# Mutating an antibody Fv against a tail assembly chaperone

The target was a tail assembly chaperone from Mycobacteriales.

Target sequence: MTEKFHYTVGKKKITLPRFGNLPFGVIRKIRKLDEVEQLFTLFELVLDNDPDTLAIIDTMEQEAVQELIVAWQKDSGVTVGESEESADS

Starting Fv, with heavy chain (HC) and light chain (LC) each numbered sequentially: VH: EVQLVQSGAEVKKPGSSVKVSCKASGYTSYYSVISWVRQAPGQGLEWMGEIILGLGTTYYAQKFQGRVTITADESTSTAYMELSSLRSEDTAVYYCARVNFLLNFFDYWGQGTLVTVSS VL: NFMLTQPHSVSESPGKTVTISCTRSSGSSGIEGIQWYQQRPGSAPTTVIYRAIFRFSGVPDRFSGSIDSSSNSASLTISGLKTEDEADYYCQSYDGSERRAVFGGGTKLTVL

Structure prediction before any mutation:
């Protein structure tokens, strides 16, 4: 079972997969991009089936996006691609 | 490509402070992180701390808490590391490095700044 | 709170293959977050491998990284050794909960 990451943007709430549960394929697709393009591509891949959430993120100032990423990473306590088996935890 | 160019070598007396600069030439972003790592003569790499450029948030190794201050000027793409109350064991080469914010690895390193602490 | 342990030194002949290990002292996760840096004598470090297995830009494909989750370790493998590979090699990882970088003690590679 995979926990979700919940975050508040203004008066709206968004839900993302846990940062630590991001699949290897996400890392493979973004690794050669510059930092800004990595960020855009990360959200597009993660939210491919959730255009409403992507639209909320599109309204955010750069500082708010950076705060979101910090919170998202801290929630997992890990780097991208690191995860624990949910069945044993 | 990104280059990190650090300020020149310094000779300091015990009890004083040093401030090393690290200027990024080439592309950096609001999201970039600048980390500081030192290396005493004949020894390994020791992480000191880092700053998230856009937010200004800093993280410090416990060993240096209270003695190190890391700052940045985003408009000039320059980070600074100030180490106070210098001792002879602070003699080291001080490196800055850029950290990829999403993937959390050091991608580019500065050339290093030798700080010598002697009386 | 964890440590990264590396052998102090390794050596091998030109053209051969060497493997340098990096073992994390605690925690059941995080070995995928290991980086490898090369430092030639008198020079700043340069990035070789990130995220355990990915080569950094410009790094020859004779450098590769791998992990062994059962032993909580990562390895840097250098095939077709060249004299220019003689350097110190450091593994590194973040303690992600506090964004604290941890380095291994370093491994001196001698090519003879």
């Amino acid at each position: 079972m995979t926990e979700k990451f919940h975050y508040t943007v203004g008066k709206k709430k968004i839900t993302l997969p846990r940062f630590g549960n991001l699949p290897f394929g996400v890392i493979r697709k973004i690794r050669k991009l510059d930092e800004v393009e990595q960020l855009f591509t990360l959200f597009e891949l993660v939210l491919d089936n959730d255009p409403d959430t992507l639209a909320i993120i599109d309204t955010m100032e750069q500082e708010a996006v950076q705060e979101l990423i910090v919170a998202w990473q801290k929630d997992s306590g890990v780097t991208v691609g690191e995860s624990e088996e949910s069945a044993d935890s | 490509e990104v280059q990190l160019v650090q300020s020149g070598a310094e000779v300091k007396k015990p009890g004083s402070s040093v401030k090393v600069s690290c200027k990024a030439s080439g592309y950096t972003s609001y999201y970039s992180v600048i980390s500081w790592v030192r290396q005493a003569p004949g020894q390994g790499l020791e992480w000191m701390g880092e700053i998230i450029l856009g937010l200004g948030t800093t993280y410090y190794a416990q060993k240096f808490q209270g003695r190190v201050t890391i700052t940045a000027d985003e408009s000039t793409s320059t980070a600074y590391m100030e180490l106070s109350s210098l001792r002879s064991e602070d003699t080291a080469v001080y490196y800055c490095a850029r950290v990829n914010f999403l993937l959390n690895f050091f991608d580019y390193w500065g050339q290093g700044t030798l700080v010598t602490v002697s009386s | 709170n964890f440590m990264l342990t590396q052998p102090h030194s390794v050596s091998e002949s030109p053209g051969k293959t060497v493997t340098i290990s990096c073992t994390r002292s605690s925690g059941s996760s995080g070995i995928e977050g290991i980086q490898w840096y090369q430092q030639r004598p008198g020079s700043a470090p340069t990035t070789v491998i990130y995220r355990a297995i990915f080569r950094f830009s410009g790094v020859p494909d004779r450098f590769s990284g791998s992990i062994d989750s059962s032993s909580n370790s990562a390895s840097l493998t250098i095939s077709g050794l060249k004299t220019e590979d003689e350097a110190d090699y450091y593994c590194q990882s973040y303690d992600g909960s506090e964004r604290r970088a941890v380095f291994g003690g370093g491994t001196k590679l001698t090519v003879l």

All structures and binding effects described here came from computation, not measurement.

## Step 1: HC N104L

HC N104, in CDR-H3, only grazed target Q73. With N104L, the binder was predicted to grip the target better, and this became the baseline. The leucine packed against Q73, probably because a branched nonpolar side chain fitted along the methylene groups of this helical glutamine better than a short amide did.

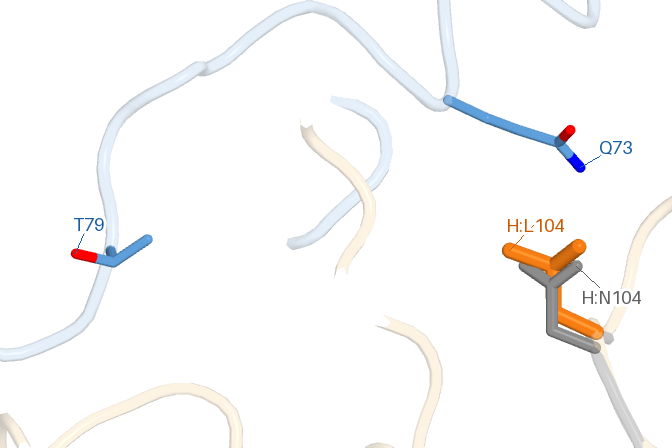
HC N104L, with the old side chain in gray, the new one in orange, and target Q73 and T79 in blue. The close-ups each come from a single predicted structure, whose polar contacts are dashed; the text follows the consensus of the predictions, so the two can differ.

## Step 2: LC I31N

LC I31, in CDR-L1, had no lasting contact with the target. With I31N, the design ranked alongside the baseline in predicted binding and was set aside. Asparagine found no partner either, which may explain why the change in polarity mattered so little.

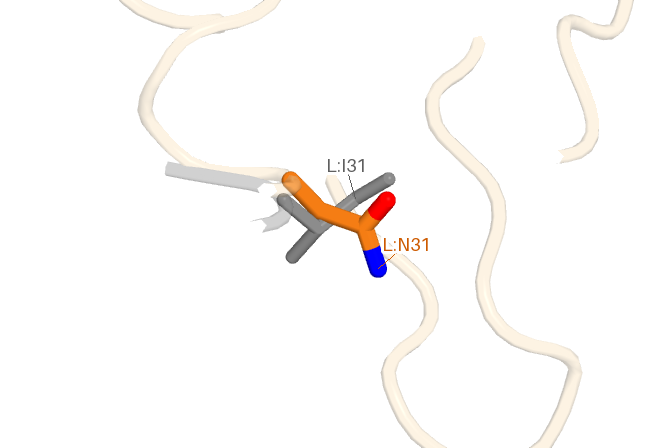
LC I31N, with no target residue near enough to draw.

## Step 3: LC E98A/R99Q

In CDR-L3, LC E98 made no persistent contact, while LC R99 hydrogen-bonded to target Q73. Calculations indicated that E98A/R99Q strongly disfavored complex formation, and the pair was discarded. Neither new residue engaged the target, and the HC L102 backbone also lost its hydrogen bond to Q73. Shortening the arginine was a plausible cause, although this step did not separate the mutations.

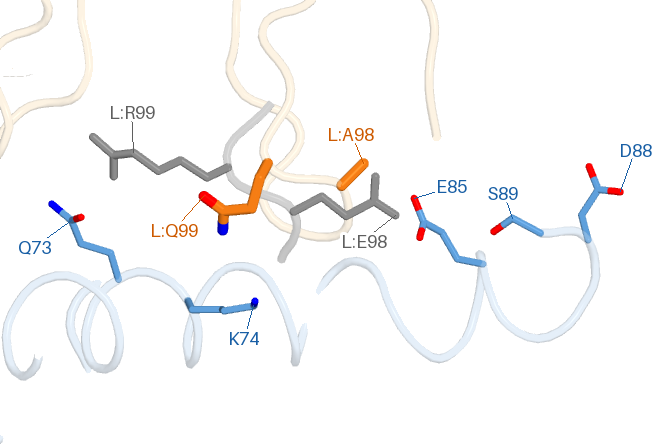
LC E98A/R99Q with target Q73, K74, E85, D88 and S89.

## Step 4: LC S28N

LC S28, in CDR-L1, had no regular partner on the target. The S28N variant showed essentially unchanged binding in the model and was not kept. The binding pose moved, but the asparagine formed no stable contact, so its amide apparently added little.

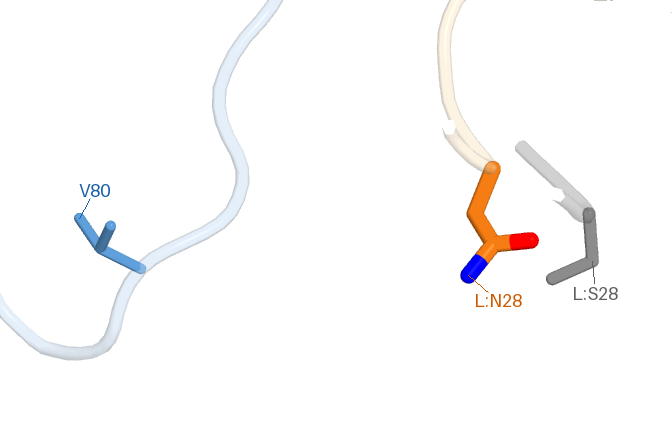
LC S28N with target V80.

## Step 5: LC R55W

LC R55, in CDR-L2, lightly brushed target R31. The R55W mutation left predicted affinity about where it was, and the baseline stood. Tryptophan met R31 just as lightly. An aromatic ring can stack against arginine, but this position seemed too peripheral to benefit.

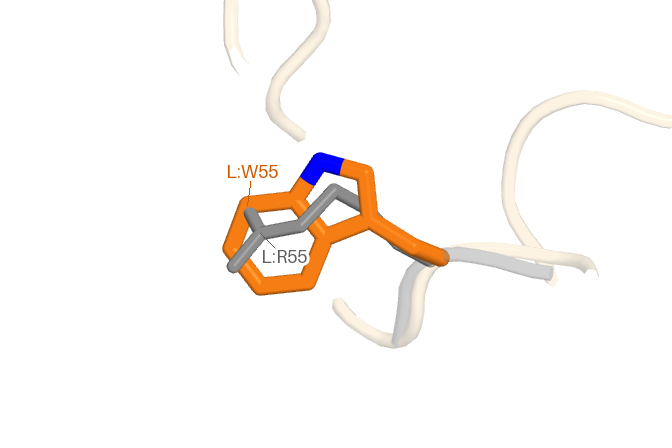
LC R55W, with no target residue within drawing range.

## Step 6: LC R99S

LC R99, which hydrogen-bonded to target Q73, was now mutated alone. Introducing R99S brought a large decline in computed binding, so arginine stayed. Serine held no contact with the target, and the pose changed. Together with step 3, this suggested that the position needed arginine's long reach and guanidinium group, which neither serine nor glutamine could supply.

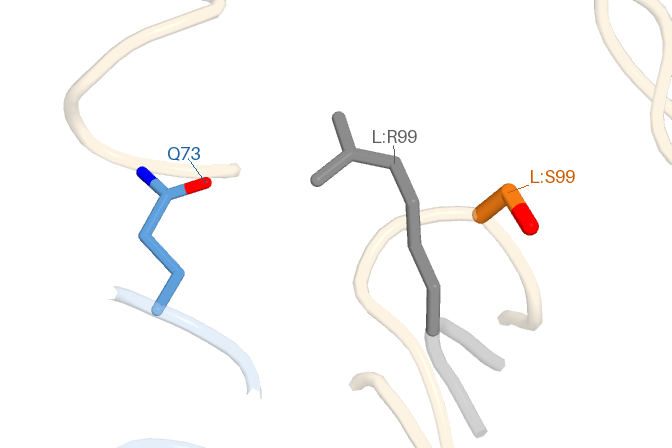
LC R99S with target Q73.

## Step 7: LC E98L

LC E98 lay next to that arginine without engaging the target. With E98L, the binder was expected to hold the target about as well as before, and the mutation was not adopted. Leucine also made no lasting contact. The acidic side chain thus appeared dispensable, pointing further toward R99Q as the problem in step 3.

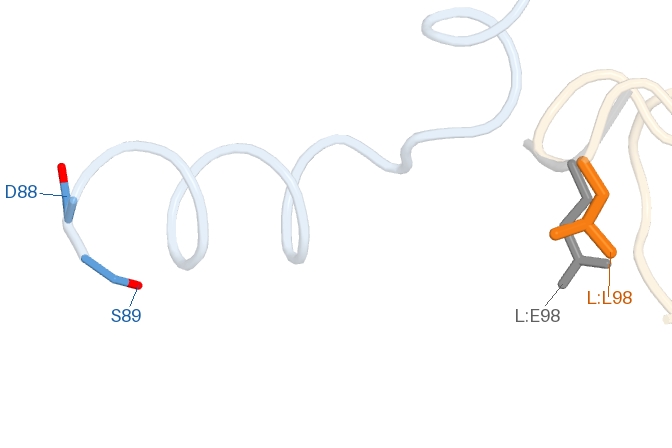
LC E98L with target D88 and S89.

## Step 8: HC Y30H/LC R99S

HC Y30, in CDR-H1, rested against target Q62, E63 and Q66 and made a backbone hydrogen bond to Q66. LC R99 bonded to target Q73. With Y30H/R99S, the design ranked far below the baseline in predicted binding and was dropped. No reliable pose emerged, so new contacts could not be assigned. Since R99S had been very damaging alone, the histidine's own effect remained unknown.

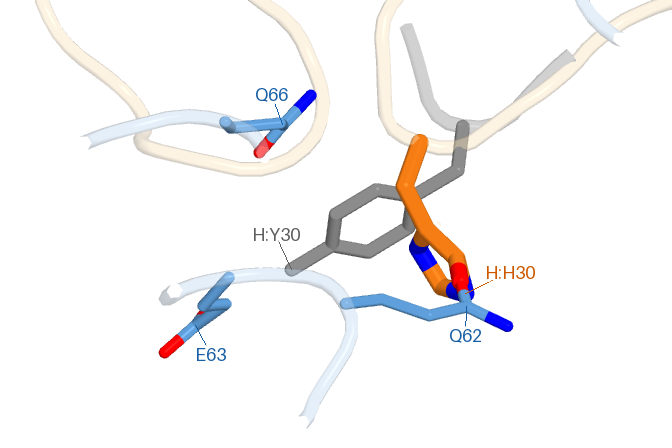
HC Y30H with target Q62, E63 and Q66.

## Step 9: HC F101S/LC S97D

HC F101, in CDR-H3, covered target Q66, I69 and V70, and its backbone bonded to target Q73. LC S97, in CDR-L3, skimmed target K74 and G77. Calculations indicated that F101S/S97D disfavored complex formation, and the baseline was retained.

HC S101 kept the backbone bond to Q73 and bonded to target E35 through both backbone and side chain, but the ring's packing was gone. LC D97 only grazed target K74 and V78, and LC R99 lost its bond to Q73. Polar contacts probably could not repay the loss of a ring on a hydrophobic helix face, though S97D may have contributed.

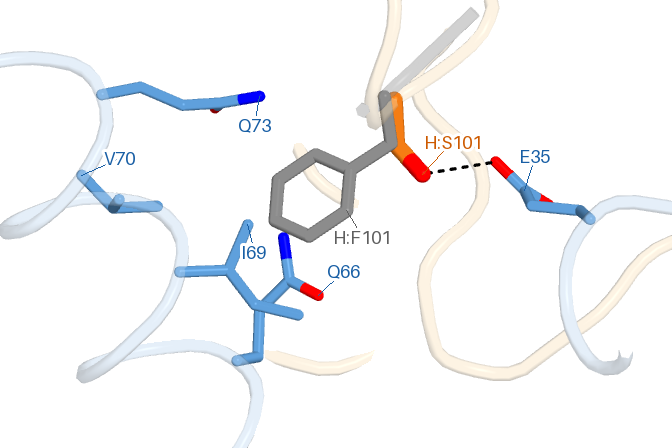
HC F101S with target E35, Q66, I69, V70 and Q73.

## Step 10: HC Y27L

HC Y27, in CDR-H1, leaned on D34 in a target loop. The Y27L variant showed much the same modelled binding and was not carried forward. Leucine did not maintain the contact, and HC L55, in CDR-H2, lost its backbone hydrogen bond to target Q66. Neither interaction seemed essential, perhaps in the first case because covering an aspartate buries little nonpolar surface.

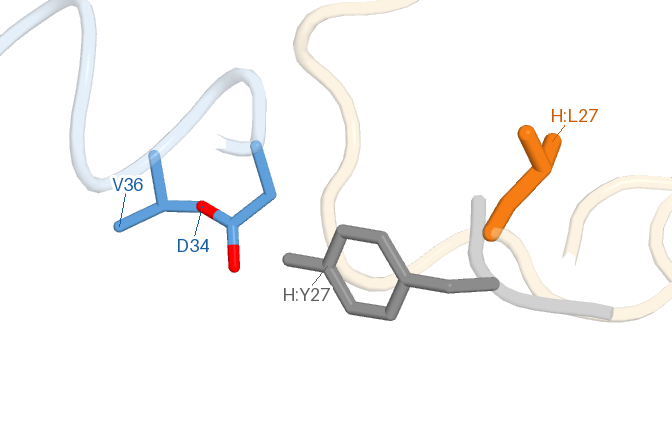
HC Y27L with target D34 and V36.

## Step 11: LC S28N/A101V

Neither LC S28 in CDR-L1 nor LC A101 in CDR-L3 touched the target consistently. The S28N/A101V mutations spared predicted affinity without raising it, so the baseline stayed. Both larger side chains remained unengaged, in keeping with the neutral result for S28N alone.

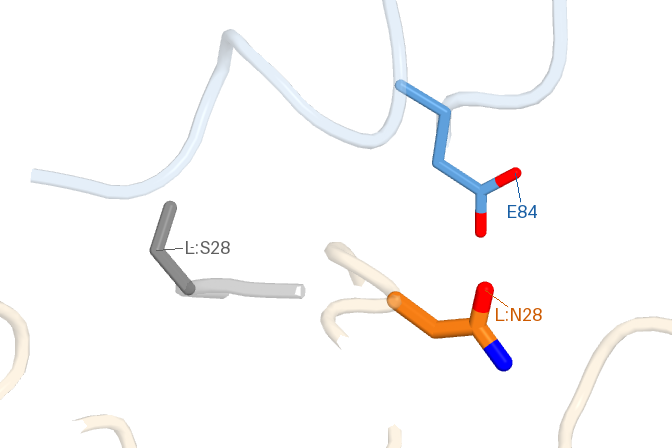
LC S28N with target E84, the old binder overlaid on the new pose.

## Step 12: HC Y31L

HC Y31, in CDR-H1, sat against target V36, L39, V65 and Q66. Introducing Y31L gave an improvement in predicted binding, and the variant became the baseline.

Leucine kept V36, L39 and Q66, gave up V65 and added packing against target E35. The gain came even though HC L55 lost its backbone bond to Q66. A compact aliphatic side chain may have fitted this largely nonpolar patch between helices better than a long ring tipped with a hydroxyl.

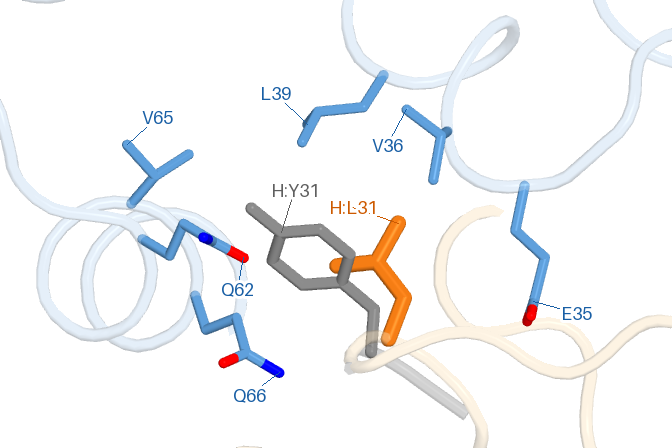
HC Y31L with target E35, V36, L39, Q62, V65 and Q66.

## Step 13: HC L103Y

HC L103, in CDR-H3, nestled against I27, I30 and R31 on a target helix. With L103Y, the binder was predicted to grip the target far worse, so leucine remained. The complex could not be modelled with confidence, leaving no contacts to explain the drop. One possibility was that the site had no room for a rigid ring or no partner for its hydroxyl.

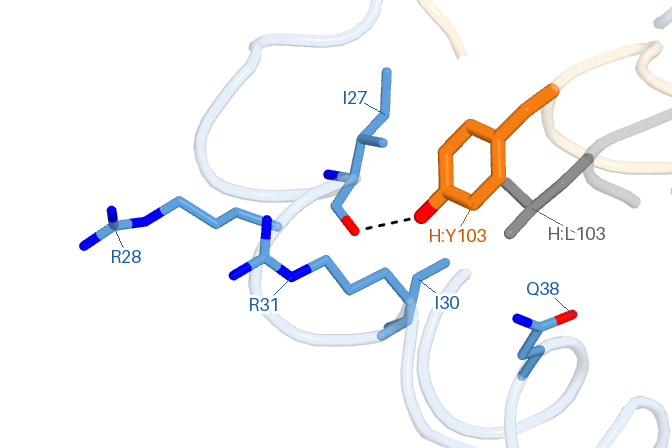
HC L103Y with target I27, R28, I30, R31 and Q38.

## Step 14: LC I53F

LC I53, in CDR-L2, lay against target F24. With I53F, the design ranked level with the baseline in computed binding and was passed over. Phenylalanine also packed against F24, while framework residue LC Y50 lost its hydrogen bond to target R31. Either hydrophobic side chain seemed adequate, and pairing two rings brought no net benefit.

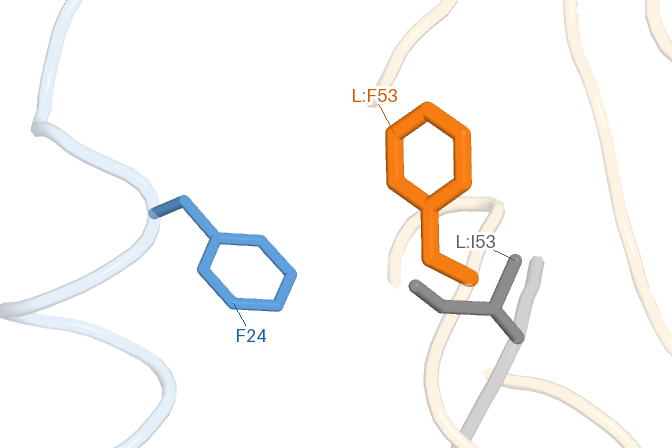
LC I53F with target F24.

## Step 15: HC Y30F/L104F

In this baseline, HC Y30 contacted target V36, Q62 and Q66, with a backbone hydrogen bond to Q66, and HC L104 rested on target Q73. Calculations indicated that Y30F/L104F made complex formation less favorable, and the pair was rejected.

HC F104 packed against target Q73 and T79, but HC F30 only brushed Q62 and Q66. The pose moved, HC L31 parted from V36, and the hydrogen bonds from HC L102 to Q73 and from LC Y50 to target R31 disappeared. Either the missing hydroxyl or the extra bulk could have unsettled the interface.

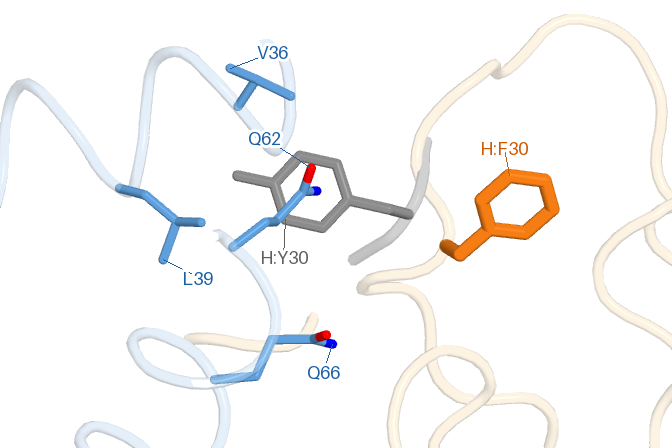
HC Y30F with target V36, L39, Q62 and Q66.

## Step 16: HC F105Y/LC G96L

HC F105, in CDR-H3, had no persistent target contact, and LC G96, in CDR-L3, scarcely reached target Q73 and K74. The F105Y/G96L variant showed improved binding in the model, and both mutations entered the baseline.

LC L96 packed against target Q73 and S76, and LC S97 settled onto target G77, although HC L102 lost its backbone bond to Q73. HC Y105 remained out of contact. Filling the space beside the helix with leucine was the likelier source of the gain, but neither mutation was tested alone.

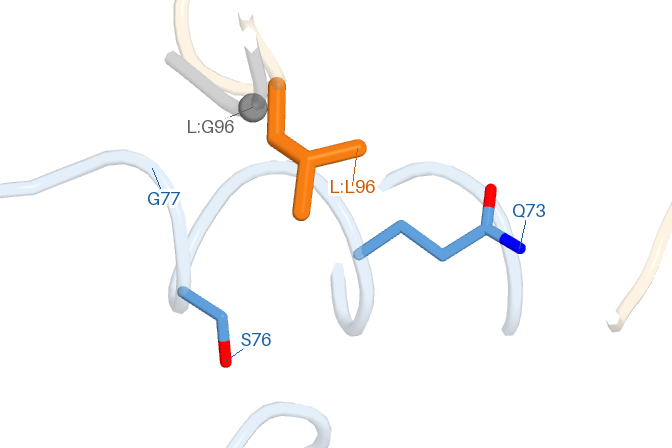
LC G96L with target Q73, S76 and G77.

## The design with HC Y31L/N104L/F105Y and LC G96L

The best design combined the mutations from steps 1, 12 and 16. Its predicted binding was far better than that of the starting Fv, and its interface was modelled with confidence.

Final sequence: VH: EVQLVQSGAEVKKPGSSVKVSCKASGYTSYLSVISWVRQAPGQGLEWMGEIILGLGTTYYAQKFQGRVTITADESTSTAYMELSSLRSEDTAVYYCARVNFLLLYFDYWGQGTLVTVSS VL: NFMLTQPHSVSESPGKTVTISCTRSSGSSGIEGIQWYQQRPGSAPTTVIYRAIFRFSGVPDRFSGSIDSSSNSASLTISGLKTEDEADYYCQSYDLSERRAVFGGGTKLTVL

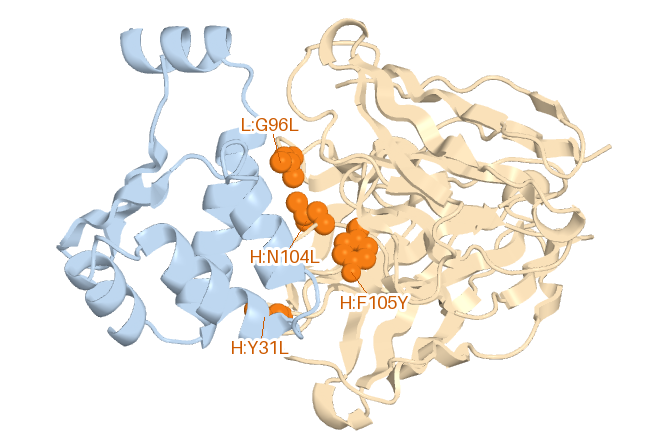
The whole final complex, with the target in pale blue, the binder in pale orange and the side chains that differ from the start as orange spheres.

## What this target wanted from a binder

The predictions favored a hydrophobic CDR-H3 spread across the target's helices. HC F101 covered target Q66, I69 and V70, HC L102 met target Q38, L39, L42 and I69, and HC L103 lay on target I27 and R31. Leucine was preferred to tyrosine at HC 31 and to asparagine at HC 104, and it was part of the favorable pair at LC 96. Beside this core, hydrophobic LC I53 and F54 covered target F24.

The favored polar contacts centered on two target residues. Q73 took a hydrogen bond from LC R99, where arginine appeared necessary, and was flanked by the leucines at HC 104 and LC 96. E35 formed a salt bridge with HC R98 and hydrogen bonds with HC S29 and S32, although those binder positions were never varied.

The predictions argued most clearly against shortening LC R99 or placing tyrosine at HC 103. Paired mutations also cautioned, less conclusively, against replacing HC Y30, removing the ring of HC F101 or enlarging HC L104. The substitutions tried at HC 27 and at LC 28, 31, 53, 55, 98 and 101 offered no gain. Overall, the models favored medium-sized aliphatic side chains where the binder already approached a helix, with the polar anchors left in place.